The target is the centrosomal protein CEP97, in a sequence that may cover just one domain. The site is a face of strands and adjoining loops with a helical edge, and the binder is an antibody Fv. Everything said here about structure and binding comes from computed predictions, not measurements.

Target sequence: MKRKKVETDVLNLSGQNLNRIQLPLNLDPTTIILDKNNISKIENLQKCLNLKQLSVAGNRLVRMNGVSNLTNLTVLNLPNNSIVSIEGLKDLTSLAWLNLSGNSIKAIENLSGSINLRHLDLSDNSVSTLTDISNLQNLRTFLLHGNIITSLRTIPPCLPHSLCIFSLAENEILDMNEVAYLSCLPNLEQLSLMNNPCVLMTASTPYPF

Starting design: VH: EVQLVESGGGLVQPGGSLRLSCAASGFTLGGFSMHWVRQAPGKGLEWVGLIYPEFDSEIYDPKFQDRATISADNSKNTAYLQMNSLRAEDTAVYYCARSEYRALAYWGQGTLVTVSS VL: DIQMTQSPSSLSASVGDRVTITCRASRDVMKFLNWYQQKPGKAPKVLIYYISKLYEGVPSRFSGSGSGTDYTLTISSLQPEDFATYYCLQSLKRPWTFGQGTKVEIK

Predicted starting complex, target first:
Amino acid sequence: MKRKKVETDVLNLSGQNLNRIQLPLNLDPTTIILDKNNISKIENLQKCLNLKQLSVAGNRLVRMNGVSNLTNLTVLNLPNNSIVSIEGLKDLTSLAWLNLSGNSIKAIENLSGSINLRHLDLSDNSVSTLTDISNLQNLRTFLLHGNIITSLRTIPPCLPHSLCIFSLAENEILDMNEVAYLSCLPNLEQLSLMNNPCVLMTASTPYPF
Amino acid sequence: EVQLVESGGGLVQPGGSLRLSCAASGFTLGGFSMHWVRQAPGKGLEWVGLIYPEFDSEIYDPKFQDRATISADNSKNTAYLQMNSLRAEDTAVYYCARSEYRALAYWGQGTLVTVSS
Amino acid sequence: DIQMTQSPSSLSASVGDRVTITCRASRDVMKFLNWYQQKPGKAPKVLIYYISKLYEGVPSRFSGSGSGTDYTLTISSLQPEDFATYYCLQSLKRPWTFGQGTKVEIK
């Protein structure tokens, strides 16, 4: 009986004009890269029990729910798709790194089980308000640049104190006094508000960073 | 003063590749999105994609995703557009631009790419 | 994708005329509608952002209006230097999409 797996293998199928995910027989990779194809659905991965890293960047995804059985994932890279909602993460308790930049997400939701998340990239979506993610106590990097956030008033209770890097570049924040709401974040090392109306209206004044 | 200078255009064979540069001066790339826009002769403007150089985060029009790569080198204050598998339809002037208020506020003068056998 | 349709495709007008160019979006683009001017052989130049806000240095004869899906660029008194092609751009959602352009010719 053959149970020998190809351990720690990277399966890279990027740029092959694929319309569907289909894997070679008897391959059990720890990393799958499917970037720059025409894939519209995450499927046919249920037997990849050792999968730790999945990348499906630059495809045609509208939903991400097909990841829900990949319970050993630590890295999920789904930028530059058309994903409309965050979903399928409930049982991905090992997830440490999530990139959903360049999608069509309007709401920060369904992250409450992602307690090991250290990096969250939601840049260039359509997020207008922050929701409570304070339970993500390992989160160090949160990228929200290129969204449509207008106010920081609700942010201190919504953000975990672990946060070190926070980008709000190219949002719609009008009032520089809103920056004061972030002073309660004890570990914040890098903050970007560049290219918001509040900074552009005061362009002659140096920004603290 | 803000300046953007594109370079790297020229004549390319069909199926070939080209790398365009957008050298920025008068500002640091970080914090701004840098855009590529093209215009075929006698035609309108077409958005190709963008990069946020501080975060190395890129977004593309889907029609270019399979053959375009936008990148930046912060030490050279320069953004790049790599195009592969070029076709005659890719003949255009290629502009880079910096956005403000979600508008393309600063433009380079463009670099012409001609795809012809 | 959000489609942007400009009208007219071209027009001719005399110096001093009021010129109106329209842009219709396939869906609401909120405040993220901007206008550009392009002269032959030159790069585009931003005129208006946030529907109606004039960019620095743009003459006050230019104005923008609209809401929902219908937007208008108005030149209140056409000047000889306004001979150009004009484009709208929606920048709410990627891909960012331009209108087809409107060529303004001076009689």

Binder residues are marked HC (heavy chain) or LC (light chain), and unmarked residues belong to the target. Numbering is sequential along each chain. Each variant is built on and compared with the current lead, initially the starting design.

## Variant 1

Q: What does HC S57D + LC Y50S do to affinity for the target?

A: It lowers predicted affinity. HC Asp57 in CDR-H2 keeps the serine's hydrogen bond to Ser123 and adds one to His145, but brings a negative charge near Asp121. LC Ser50 in CDR-L2 loses the tyrosine's hydrogen bond to Glu172. Either the repulsion or the lost bond could be responsible.

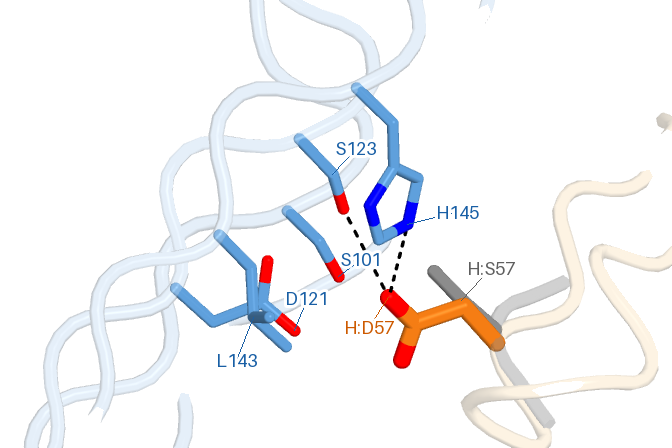
HC S57D near Asp121, Ser123 and His145, with the old side chain gray, the new one orange and target residues blue. Dashes in these pictures mark polar contacts in a single prediction; the text goes by what most predictions agree on, which may be fewer bonds.

## Variant 2

Q: What is the consequence of HC F32Y + HC Y52T for target engagement?

A: Much weaker engagement is predicted. In the current lead, HC Phe32 in CDR-H1 rests against Met194 and Asn195, and HC Tyr52 in CDR-H2 against His145 and Glu170. The variant cannot be placed reliably, so its contacts are unknown. Losing the ring at HC 52 is the bigger chemical change and a plausible cause.

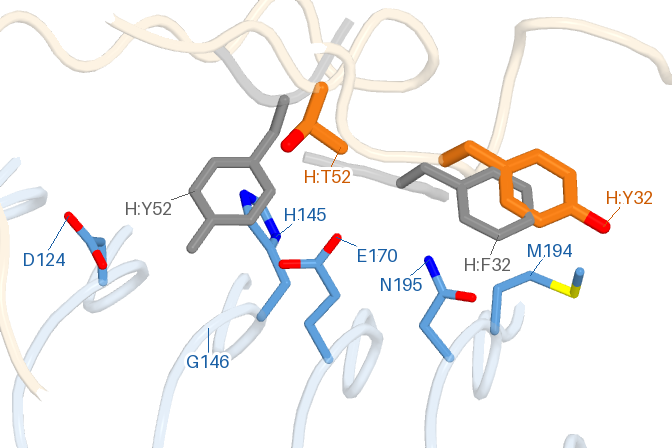
HC Y52T and HC F32Y with His145, Glu170, Met194 and Asn195.

## Variant 3

Q: Imagine a binder differing from the current lead only by HC E100L + HC Y101L. How would its affinity compare?

A: Predicted affinity is higher, and this becomes the current lead. Both CDR-H3 leucines keep their predecessors' contact with Leu200. HC Leu101 also retains Pro197, reaches Asn196 and makes a backbone hydrogen bond to Asn195, while HC Ser99 loses its own backbone bond there. Leucines probably suit this nonpolar patch, though their contributions cannot be separated.

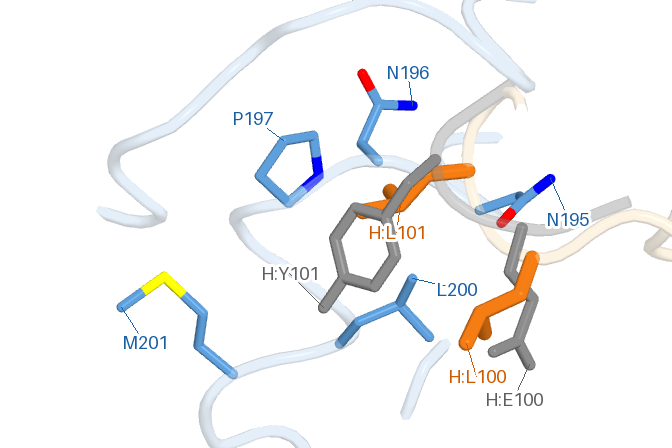
HC Y101L and HC E100L beside Asn195, Pro197 and Leu200.

## Variant 4

Q: Is LC Y50G + LC L92V better, worse or a tie?

A: Worse, by prediction. LC Gly50 gives up the tyrosine's packing and hydrogen bond with Glu172, and LC Val92 in CDR-L3 loses the leucine's faint contact with Ile148. LC Met30 also leaves Ile148, and HC Arg102 loses its bond to the Gly146 backbone. Smaller side chains seem to leave this edge poorly supported.

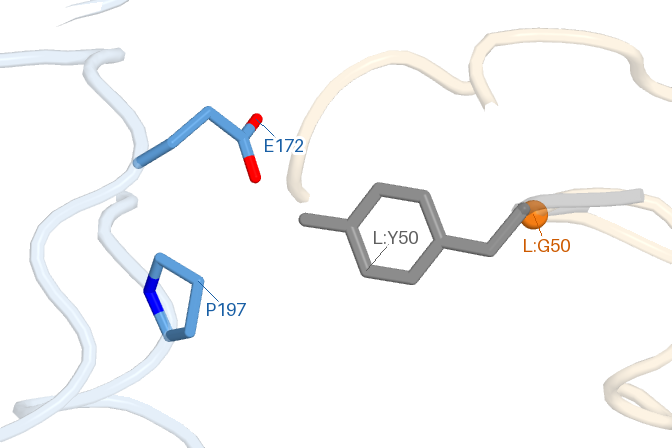
LC Y50G with Glu172 and Pro197.

## Variant 5

Q: In which direction does binding move with HC S33T + LC K31I?

A: Sharply downward in the model. HC Thr33 keeps the serine's hydrogen bond to Glu170 and adds packing, but LC Ile31 in CDR-L1 only grazes Glu172, where the lysine packed and formed a salt bridge. HC Ser57 and HC Ser99 also lose bonds to His145 and Asn195, respectively. The missing charge pair is a likely cause, though the threonine's extra bulk may contribute.

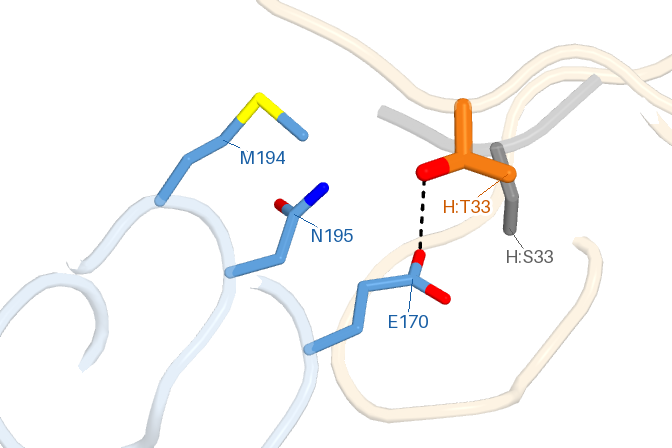
HC S33T with Glu170, Met194 and Asn195.

## Variant 6

Q: What does HC E54D + HC F55Y do to affinity?

A: It leaves predicted affinity about the same, so the current lead stays. The shorter HC Asp54 loses only marginal contacts with Gln190 and Ser192. HC Tyr55 covers Leu143, His145 and Ser167 as phenylalanine did, trading contact with Ser192 for a hydrogen bond to Ser167. Keeping the ring probably preserves what matters.

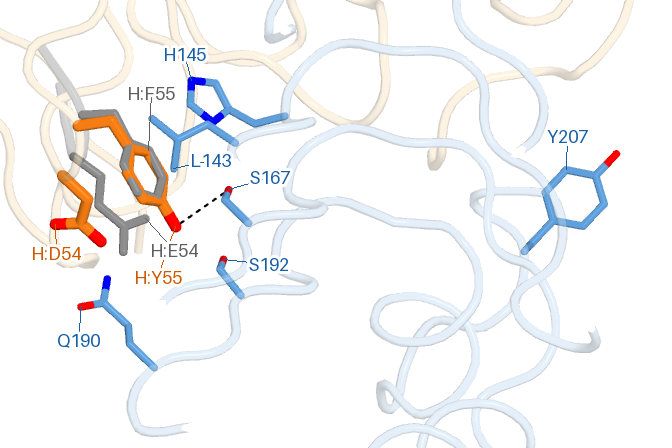
HC F55Y and HC E54D near Leu143, His145, Ser167 and Gln190.

## Variant 7

Q: How is HC S57T + HC I59Q expected to affect engagement?

A: Probably very little, and neither substitution is kept. HC Thr57 preserves the hydroxyl and its bond to His145. HC Gln59 still lies against Asp124 but exchanges the isoleucine's contact with Gly102 for a hydrogen bond to Asn80, apparently an even trade.

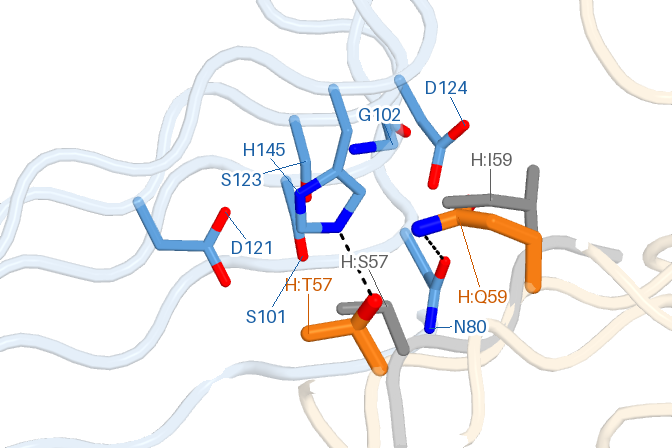
HC I59Q and HC S57T near Asn80, Gly102, Asp124 and His145.

## Variant 8

Q: Suppose only HC Y52G + LC Y50T is changed. How would affinity compare?

A: Predicted affinity is far lower, and no dependable binding arrangement emerges. HC Tyr52 had packed against His145 and Glu170 and hydrogen-bonded to the latter, while LC Tyr50 had packed and bonded with Glu172. Neither small replacement can supply a ring's surface, so both may contribute.

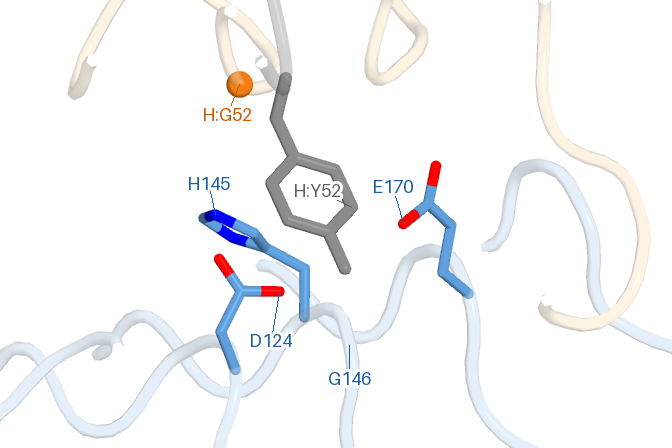
HC Y52G with His145, Gly146 and Glu170.

## Variant 9

Q: Better, worse or tie for HC Y52H + LC R94Y?

A: Far worse, as computed, again without a trustworthy placement. Histidine offers a smaller, more polar ring where HC Tyr52 meets His145 and Glu170. LC Tyr94 removes the CDR-L3 arginine that packed against Asp124 and formed a salt bridge with it. Either change could unsettle the interface.

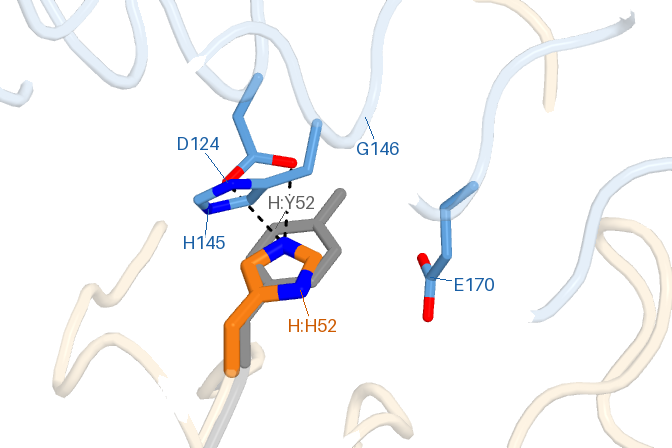
HC Y52H with Asp124, His145 and Glu170.

## Variant 10

Q: Which way does HC S57T + HC S99R move binding?

A: Upward in the prediction, making this the current lead. HC Thr57 keeps the bond to His145. HC Ser99 in CDR-H3 had hydrogen-bonded to Glu170 and Asn195, whereas HC Arg99 packs against Glu170, forms a salt bridge with it and bonds to Asn195 through its backbone. That charge pairing is the likelier source of the gain, although it is not tested alone.

Elsewhere, HC Ile59 gains contact with Ser101, and HC Tyr60 and LC Arg94 with Asn80. HC Tyr52 loses its hydrogen bond to Glu170, and LC Arg94 its salt bridge with Asp124.

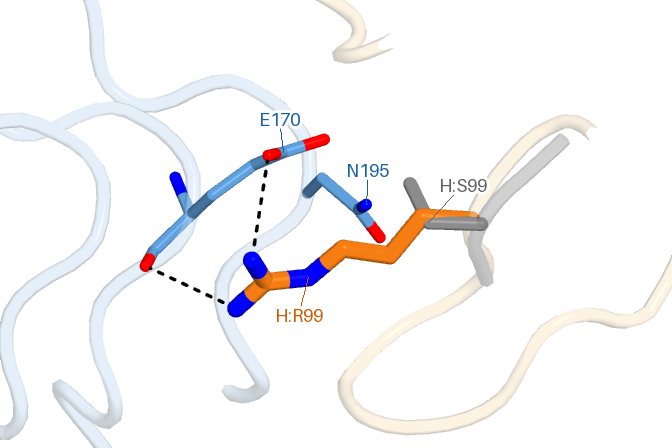
HC S99R with Glu170 and Asn195.

## Variant 11

Q: What does HC F32Y + LC K93N do to affinity?

A: It raises predicted affinity, and both substitutions join the current lead. HC Tyr32 rests against Met194 and Asn195 just as phenylalanine did. In CDR-L3, LC Asn93 bonds to Ser126 where the lysine bonded to Ser104. LC Arg94 gains a hydrogen bond to Asn80, and HC Phe55 reaches Gln190. These small shifts do not single out a cause, but tolerance of HC Tyr32 here points toward HC Y52T as the problem in variant 2.

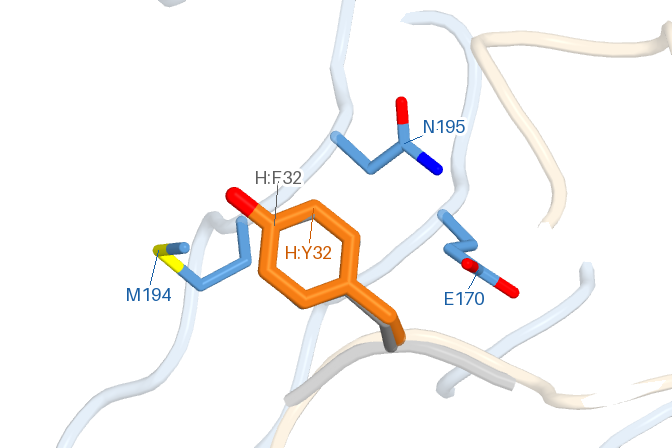
HC F32Y with Glu170, Met194 and Asn195.

## Variant 12

Q: What follows for engagement from HC Y52F + HC L100N?

A: Probably no real change in the model, so the current lead stands. HC Phe52 keeps the packing with His145 and Glu170 and adds Ala169, suggesting that the ring matters more than the hydroxyl. HC Asn100 only brushes Asn195 and Leu200, a loosening that either costs little or is offset.

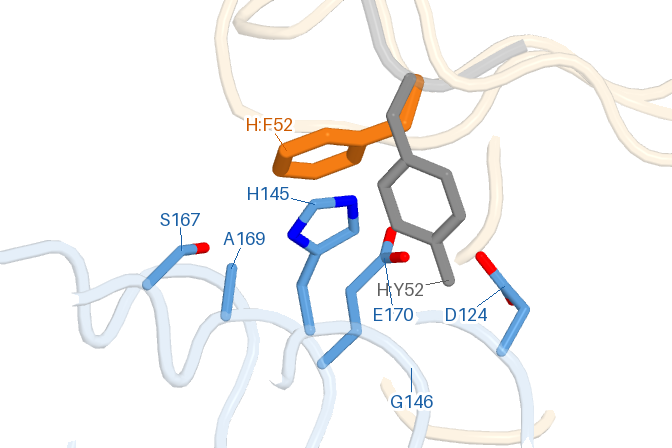
HC Y52F with His145, Ala169 and Glu170.

## Variant 13

Q: How would a binder differing only by HC S33N + HC R99W compare in affinity?

A: Its predicted affinity is far lower, and its position on the target is unresolved. HC Ser33 had bonded to Glu170 through both backbone and side chain, while HC Arg99 supplied a salt bridge. Asparagine and tryptophan add bulk and remove the positive charge, which plausibly disrupts the fit around Glu170.

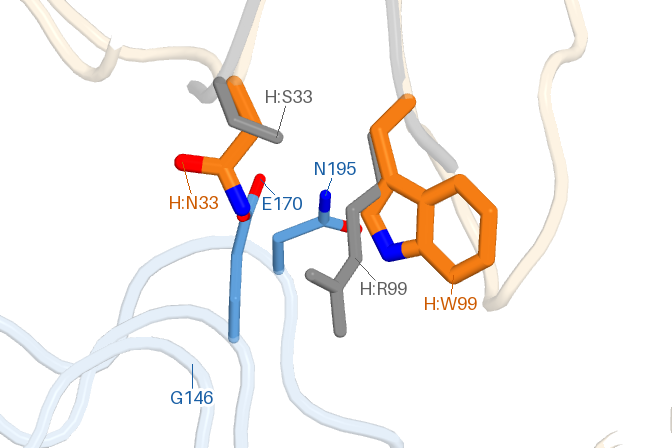
HC R99W and HC S33N overlaid on the current lead's pose, with Glu170 and Asn195.

## Variant 14

Q: Does HC F55H + LC R94K rate as better, worse or a tie?

A: It is predicted to be much worse. HC His55 retains Leu143 and His145 but loses the phenylalanine's contacts with Ile165, Ser167 and Gln190. LC Arg94 had packed against Asn80 and Gly102 and bonded to their backbones, the Asn81 backbone and the Asn80 side chain. LC Lys94 merely skims Asp124, suggesting that positive charge cannot replace arginine's branched hydrogen-bond donors. Both losses may matter.

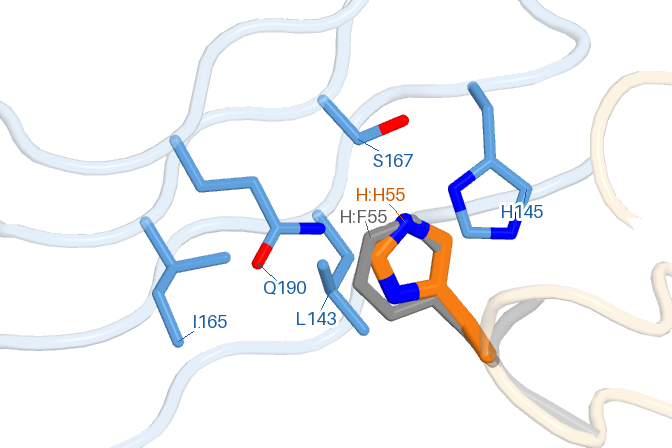
HC F55H with Leu143, His145, Ile165, Ser167 and Gln190.

## Variant 15

Q: In which direction does HC T57V + LC Y50Q take binding?

A: Steeply downward, by prediction. HC Val57 lacks the hydroxyl that bonded to His145, and LC Gln50 keeps a hydrogen bond to Glu172 without the tyrosine's packing. The binder shifts, so that HC Ser33 loses its bonds to Glu170 and HC Tyr32 leaves Met194. New contacts, including a salt bridge from HC Arg99 to Asp124, apparently do not compensate.

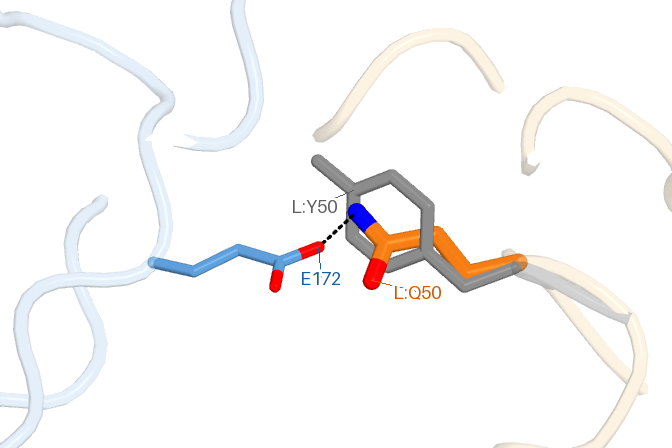
LC Y50Q beside Glu172, with the earlier binder overlaid on the variant's pose.

## Variant 16

Q: What does HC L50F + LC F32Y do to affinity?

A: Predicted affinity barely changes, and neither substitution is kept. HC Phe50 in CDR-H2 packs against Asp124, which the leucine hardly reached, while LC Tyr32 in CDR-L1 preserves the contacts with Ile148 and Glu172. Small gains elsewhere may be cancelled as HC Arg102 loses its salt bridge with Glu172 and HC Ile59 leaves Gly102.

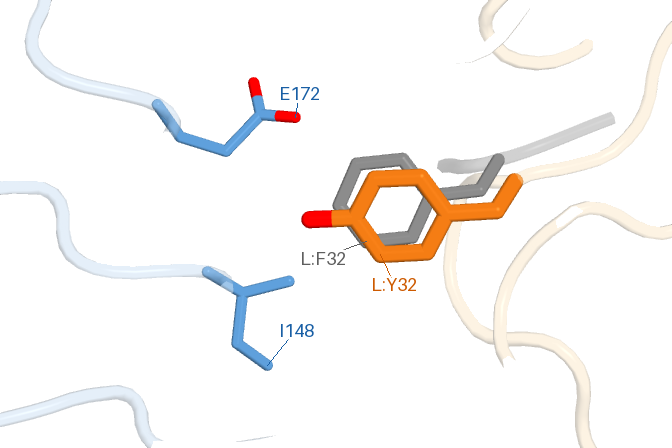
LC F32Y with Ile148 and Glu172.

## What the target favors

The best design is variant 11, carrying HC F32Y + HC S57T + HC S99R + HC E100L + HC Y101L + LC K93N. Its interface is modelled with confidence, and it is predicted to bind far better than the starting design.

Final design: VH: EVQLVESGGGLVQPGGSLRLSCAASGFTLGGYSMHWVRQAPGKGLEWVGLIYPEFDTEIYDPKFQDRATISADNSKNTAYLQMNSLRAEDTAVYYCARRLLRALAYWGQGTLVTVSS VL: DIQMTQSPSSLSASVGDRVTITCRASRDVMKFLNWYQQKPGKAPKVLIYYISKLYEGVPSRFSGSGSGTDYTLTISSLQPEDFATYYCLQSLNRPWTFGQGTKVEIK

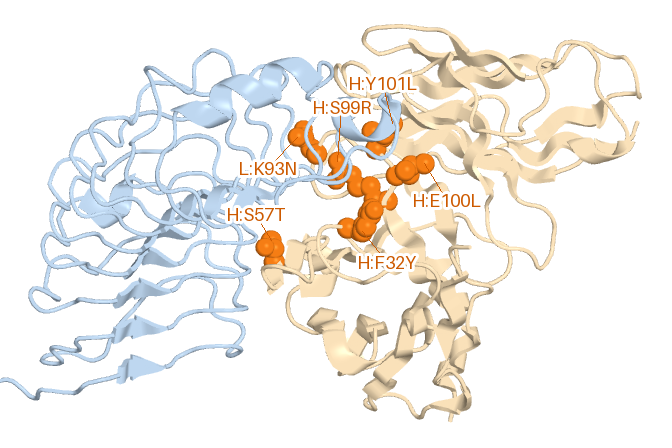
The whole final complex, with the target pale blue, the binder pale orange and side chains that differ from the start as orange spheres.

Because substitutions come in pairs, preferences at single positions are inferences. The predictions favor positive partners for the acidic loop: HC Arg99 beside a small HC Ser33 at Glu170, and LC Lys31 and HC Arg102 at Glu172, supported by LC Tyr50. Around His145 they favor phenylalanine or tyrosine at HC 52 and HC 55, with serine or threonine at HC 57. They also favor LC Arg94 against the Asn80 loop, and leucines at HC 100 and HC 101 over the Pro197 and Leu200 patch, though HC 100 appears less demanding. HC 32 and LC 32 accept either phenylalanine or tyrosine.

The predictions argue against shrinking the rings at HC 52, HC 55 or LC 50, enlarging HC Ser33, replacing LC Lys31 or LC Arg94, and putting an acidic or purely nonpolar side chain at HC 57.